# Editing a minibinder against the molybdopterin synthase catalytic subunit

The target was the molybdopterin synthase catalytic subunit from the PVC group: MFSPHPLELSGLHRALSVKEAGALVCFEGRVRSTSPHGEVVSIDYEAYEELSVREFERIEQETRAQFGILDIRCVHRTGTVSSGEPAVWAGVLAIHRREAFQACEHIVNELKARLPIWKKEIYADGNSRWIDYSQG

The starting binder was a 63-residue miniprotein: GKITEEEMFETFYLMREVLSSKDDEEADEIAELLREFFKATDDSEAKKLAKEIRERADKVLNQ

Predicted structure:
């Protein structure tokens, strides 16, 4: 679920595959260079990983019960992520596109709201600020 | 006393509430305490940090 290294997106796509799936929907969250507090050059991500894994398992169970999907995967970066780079990837396999889109949106909303992940934005002027992860 | 999962989530969500306040300097200090809280390997240290985080957060949020 967590990686201190750049995400390898092509491998994530390949690993999420079954012949019954008619749809794969993915979300890729990237570090934006814009913020109300100035230009962002990077974000430092930290997480309580053990607690986050347990909470994500609950999110996954809820999502499977609600949308009837085939498979889910999520990987989040830890450490320093440069502006423009992916910080999180979430993928959903489903028989049809509607449940794949709905479930993918649901997972992303829930992980941002529920996981103990925090981030420090680093600005071009050298200043930094801790930001509520759920607001990004 | 061991720190429970509920206490860990409560401490984390309290910090989120502080981050939406206008007191950026105190919010940054509380965030650093939260980092130490999650790194703590001793339950007594963790409980002490959680108490300090709550006390400082309460001052910011009730001001």
């Amino acid at each position: 679920m967590f990686s201190p290294h750049p995400l390898e997106l092509s491998g994530l796509h390949r690993a999420l595959s079954v012949k019954e799936a008619g749809a794969l929907v993915c979300f890729e969250g990237r570090v934006r260079s814009t913020s109300p507090h100035g230009e962002v050059v990077s974000i430092d991500y930290e997480a309580y990983e053990e607690l986050s894994v347990r909470e994500f398992e609950r999110i996954e169970q809820e999502t499977r019960a609600q949308f009837g999907i085939l498979d889910i995967r999520c990987v989040h970066r830890t450490g320093t992520v440069s502006s423009g780079e992916p910080a999180v990837w979430a993928g959903v396999l489903a028989i049809h596109r509607r449940e794949a889109f709905q479930a993918c949106e649901h997972i992303v909303n829930e992980l941002k709201a529920r996981l103990p992940i925090w981030k420090k934005e680093i600005y071009a002027d050298g200043n930094s600020r801790w930001i509520d992860y759920s607001q990004g | 006393g061991k720190i429970t999962e509920e206490e860990m989530f409560e401490t984390f969500y309290l910090m989120r509430e502080v981050l939406s306040s206008k007191d950026d300097e105190e919010a940054d200090e509380i965030a650093e305490l939260l980092r130490e809280f999650f790194k703590a390997t001793d339950d007594s240290e963790a409980k002490k940090l959680a108490k300090e985080i709550r006390e400082r957060a309460d001052k910011v949020l009730n001001q």

The target's site combined nonpolar and aromatic surface (Y48, L51, P116, I117, W118, W130) with charged residues such as E46, R54, R58, R129 and D132. The binder faced it with helices 1 and 2.

All structures and binding effects described here came from computation, not experiment. Each mutant was built on and compared with the template, the best design up to that point, and its edits were carried forward only where stated.

## L19K

The binder's L19, in helix 1, lay against the target's W130, I131 and D132. Through L19K, predicted affinity fell sharply. No reliable pose emerged; a charged amine probably suited this largely nonpolar patch poorly, despite the nearby aspartate.

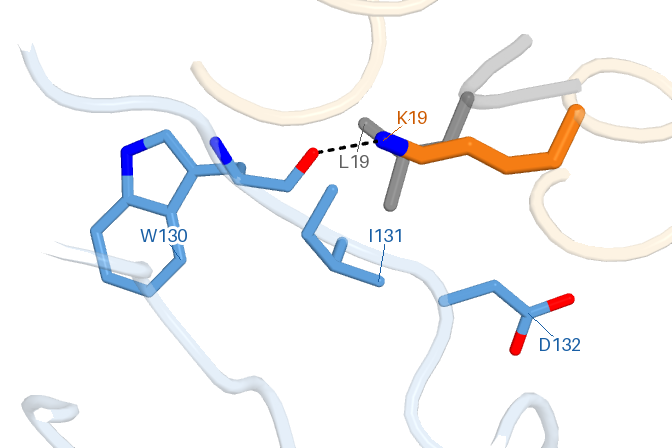
L19K beside the target's W130, I131 and D132, with the old side chain gray, the new one orange and target residues blue. Only one of the repeated predictions is pictured each time, with dashes for its possible hydrogen bonds; only those that persist from model to model count as bonds in the text.

## F38L

In helix 2, the binder's F38 rested on the target's Y48 and W118. With F38L, the predicted hold on the target loosened. The complex could not be modelled with confidence, leaving the cause uncertain.

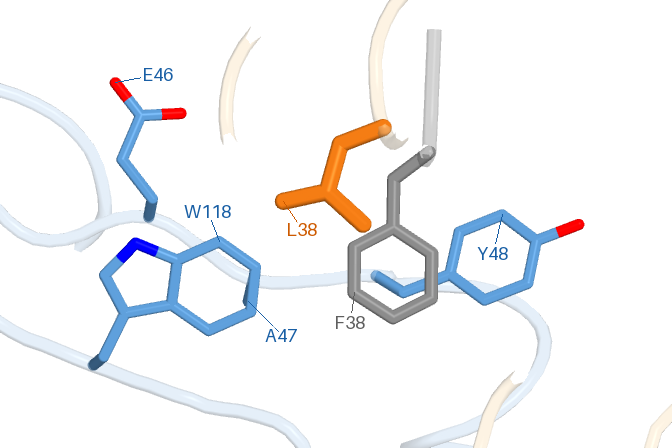
F38L with the target's E46, Y48 and W118.

## Y13E

The binder's Y13, in helix 1, formed a hydrogen bond to the backbone of the target's R114. Once Y13E was in place, the binder was predicted to bind about as before. Glutamate only grazed the target's A113, suggesting that the tyrosine's bond had contributed little.

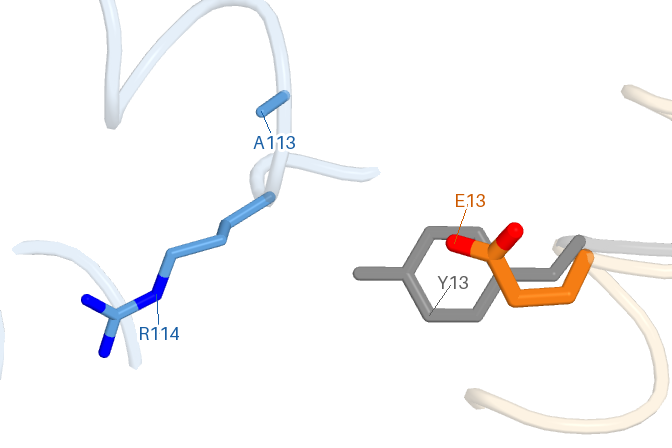
Y13E near the target's A113 and R114.

## F38V

Valine replaced the binder's F38, the ring that touched the target's Y48 and W118. Through this edit, predicted affinity rose, and the mutant became the template. V38 kept only the Y48 contact. Its compact shape may have let the helix settle better, but the contacts did not explain why valine outdid phenylalanine when leucine had not.

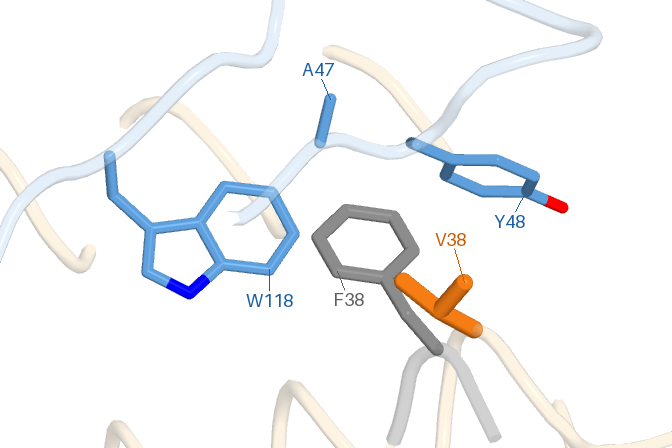
F38V with the target's Y48 and W118.

## F12R+R16H+R35Y

In helix 1 of the template, F12 covered the target's L115 through W118, while R16 hydrogen-bonded to the target's backbone at K112, A113 and L115 and paired with D132. The binder's R35, in helix 2, formed a salt bridge with the target's E46. With F12R+R16H+R35Y, the predicted hold loosened greatly. No dependable pose was found. Placing a charge on nonpolar surface and removing the arginines could each have hurt.

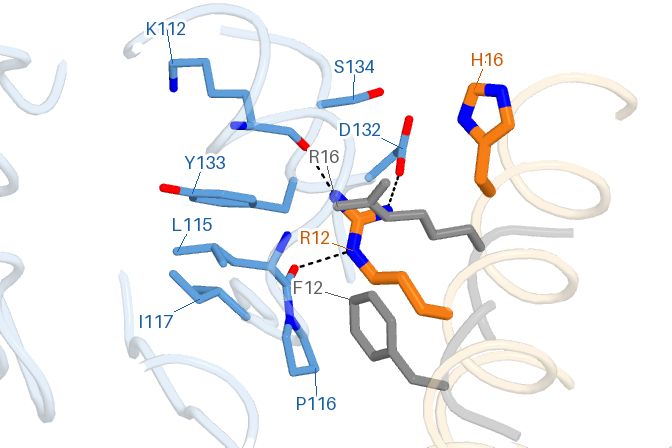
F12R and R16H among the target's K112, L115, P116, I117 and D132.

## F12L+V38L

Leucine replaced both the binder's F12, on the target's L115 through W118, and its V38, on the target's Y48. Once both edits were made, the binder was predicted to bind far more loosely. Its placement was uncertain. Leucine at 38 had already fared poorly, so the loss could not be assigned to F12L alone.

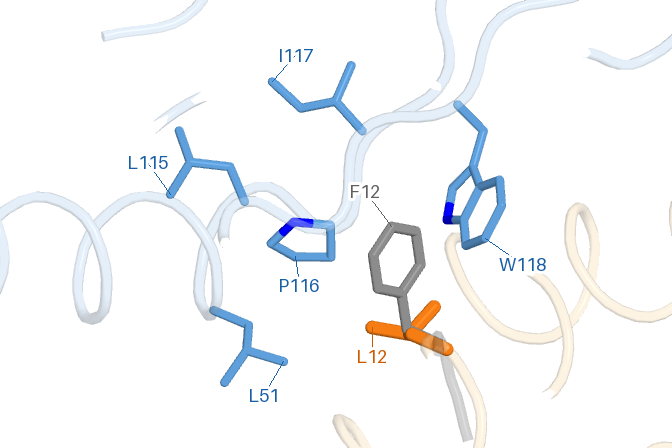
F12L beside the target's L115, P116, I117 and W118.

## F12M+A31G

These edits changed the binder's F12, on the target's L115 through W118, and its A31, in helix 2 against the target's W130. Through F12M+A31G, predicted affinity fell. M12 reached the target's R114, P116 and W118 but missed L115 and I117, and G31 scarcely met W130. Thinner packing and glycine's weak helix preference may have outweighed a new salt bridge from the binder's E32 to the target's K120.

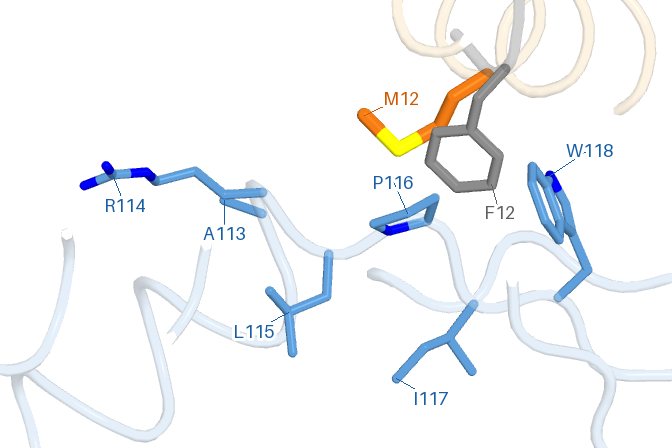
F12M with the target's R114 through W118.

## M8H+F12L

The binder's M8, in helix 1, touched the target's Y48 and L51, one turn from where F12 covered L115 through W118. With M8H+F12L, the modelled hold loosened greatly. H8 hydrogen-bonded to Y48 but left L51, while L12 met Y48, P116 and W118 but lost L115 and I117. The polar bond apparently could not repay the lost nonpolar contact, though neither edit was tested alone.

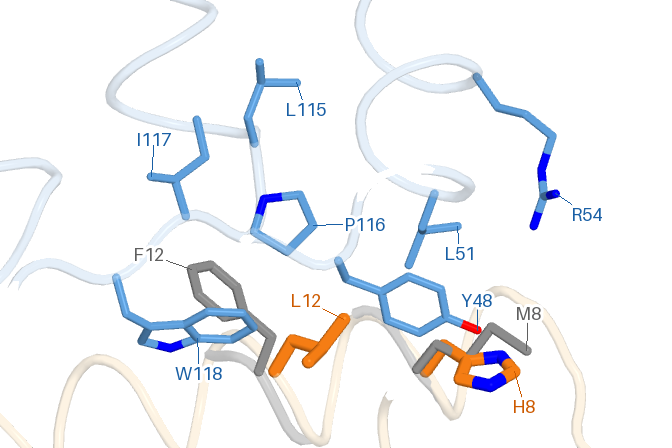
M8H and F12L with the target's Y48, L51, P116 and W118.

## E5P

Early in helix 1, the binder's E5 leaned on the target's L51 and formed salt bridges with R54 and R58. Once E5P was introduced, the binder was predicted to bind much more loosely. No credible pose remained. Proline could not pair with the arginines and may also have disturbed the helix.

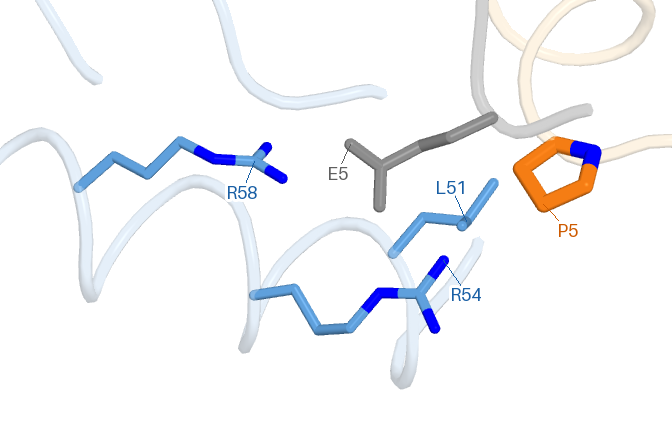
E5P facing the target's L51, R54 and R58.

## F9Y+L19P

In helix 1, the binder's F9 touched the target's L51, E55 and P116, and L19 now touched only W130. Through F9Y+L19P, computed affinity fell. Y9 gained a hydrogen bond to E55 but left P116, and P19 met W130 and I131. The binder's R16 also lost its salt bridge to the target's D132. Proline may have distorted the helix, but its effect could not be separated from tyrosine's.

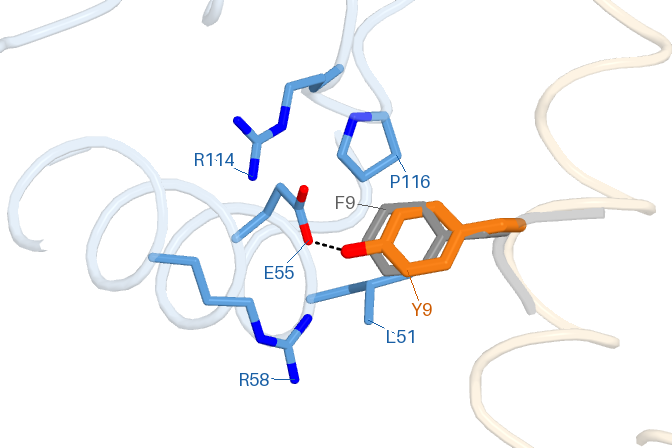
F9Y with the target's L51, E55 and P116.

## R35M

The binder's R35 reached from helix 2 to pair with the target's E46. With R35M, the predicted hold loosened. Methionine lay along the target's E46, W118 and W130, yet this added packing seemingly did not replace the charge pair.

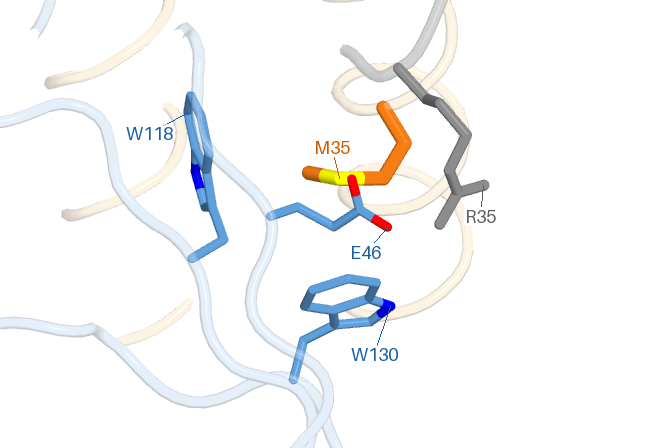
R35M beside the target's E46, W118 and W130.

## F9V

Valine replaced the binder's F9, whose ring spanned the target's L51, E55 and P116. Once this edit was made, the binder was predicted to bind far more loosely. V9 reached only L51, and the binder's neighboring M8 lost contact with that residue. Valine was probably too short to fill the space.

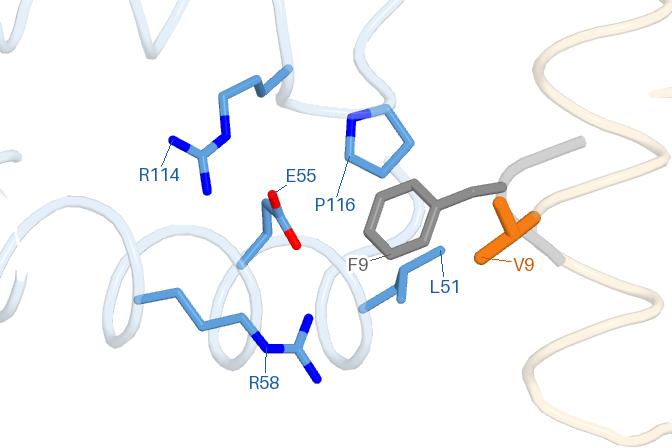
F9V with the target's L51, E55 and P116.

## L19I+D24Q

The binder's L19 touched the target's W130, and its D24, in helix 2, formed a salt bridge with the target's R129. Through L19I+D24Q, predicted affinity rose, and this mutant became the template. I19 contacted W130, I131 and D132. Q24 lay against R129 and W130 and hydrogen-bonded to the W130 backbone. Closer fit apparently outweighed the lost salt bridge, although either edit might have been responsible.

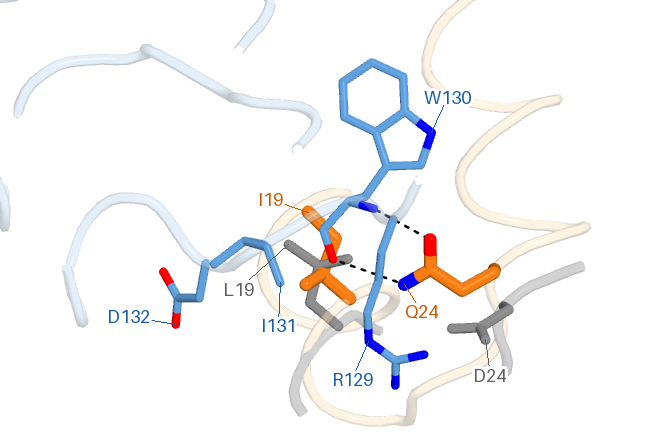
L19I and D24Q along the target's R129, W130, I131 and D132.

## F12P+A27E+D28E

The binder's F12 still covered the target's L115 through W118. In helix 2, its A27 touched the target's W130, and its D28 bonded to W130 and K120. With F12P+A27E+D28E, the predicted hold loosened greatly. P12 met only Y48 and W118, E27 hardly reached W130, and E28 preserved the aspartate's bonds. Trading a broad ring for a mid-helix proline was a plausible cause, though it was not isolated.

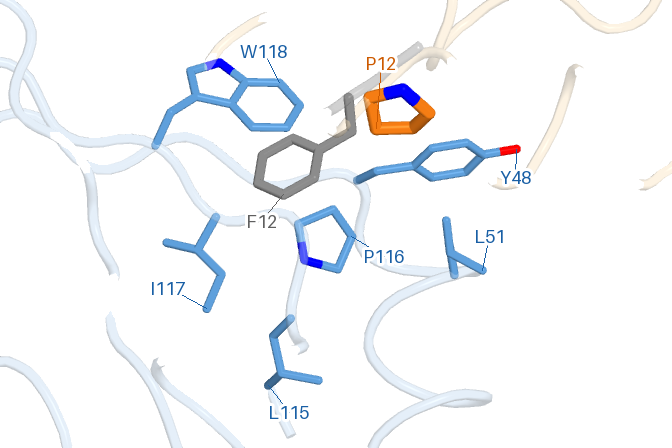
F12P with the target's Y48 and L115 through W118.

## L34M

The binder's L34, in helix 2, rested against the target's W118. Once L34M was in place, the binder was predicted to bind more tightly, and the edit joined the template. M34 kept that contact, while the binder's M15 shifted from the target's W130 to W118 and its S20 gained a hydrogen bond to D132. Flexible methionine may have allowed snugger packing around the tryptophan.

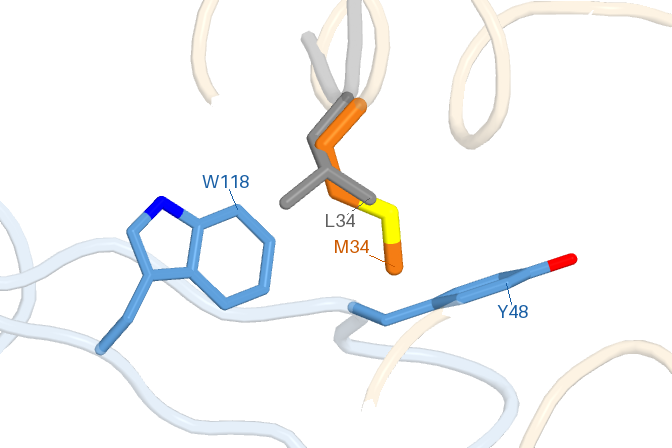
L34M near the target's Y48 and W118.

## Y13F+S20A+A31V

By now the binder's Y13 only brushed the target's A113 and R114, its S20 hydrogen-bonded to D132, and its A31 touched W130. Through Y13F+S20A+A31V, predicted affinity rose, and all three edits were kept. F13 lay against R114, A20 against D132, and V31 against both W118 and W130. Added nonpolar contact probably offset the loss of the serine's bond and of the salt bridge from the binder's D28 to the target's K120, but no single edit could be credited.

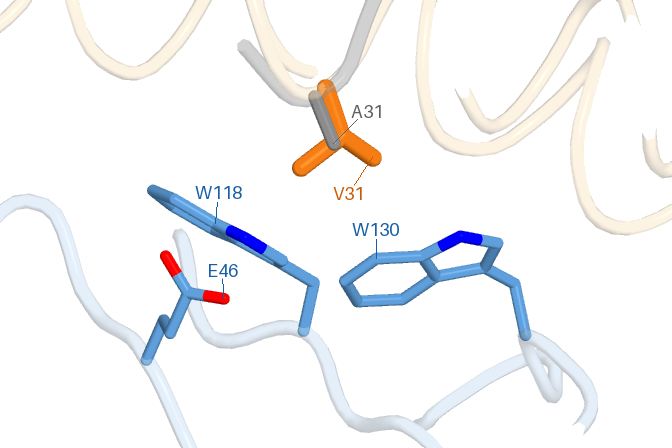
A31V with the target's W118 and W130.

## The resulting design

The best design carried Y13F+L19I+S20A+D24Q+A31V+L34M+F38V. It had a confidently modelled interface and was predicted to bind far better than the starting binder.

Its sequence was: GKITEEEMFETFFLMREVIASKDQEEADEIVELMREFVKATDDSEAKKLAKEIRERADKVLNQ

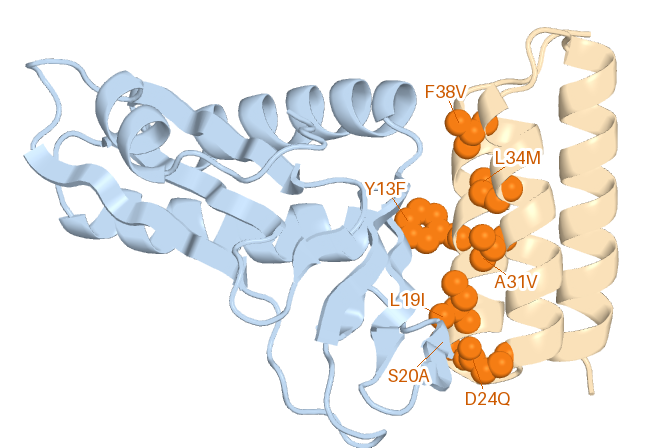
The whole final complex, with the target pale blue, the binder pale orange and side chains that differ from the start as orange spheres.

## What the predictions favored

On helix 1, the predictions favored large nonpolar side chains: phenylalanine at 9 over the target's L51 and P116, and at 12 over L115 through W118, with M8 alongside. Every mutant that replaced F12 fared worse, though each carried other edits.

They also favored keeping the binder's E5 opposite the target's R54 and R58, and its R35 opposite E46. The binder's R16 bonded to the target's backbone from start to finish, but was never edited alone.

Around the target's W118 and W130, the preferred binder residues were nonpolar I19, V31 and M34, with Q24 bonding to the backbone; of these, only M34 was tested singly. Against the target's Y48, binder position 38 did best with valine, while position 13 tolerated very different side chains.

The predictions argued against lysine at 19, leucine at 38, shortening F9 and removing the charge at 35. Proline or glycine in the contacting helices appeared only in mutants predicted to bind more weakly.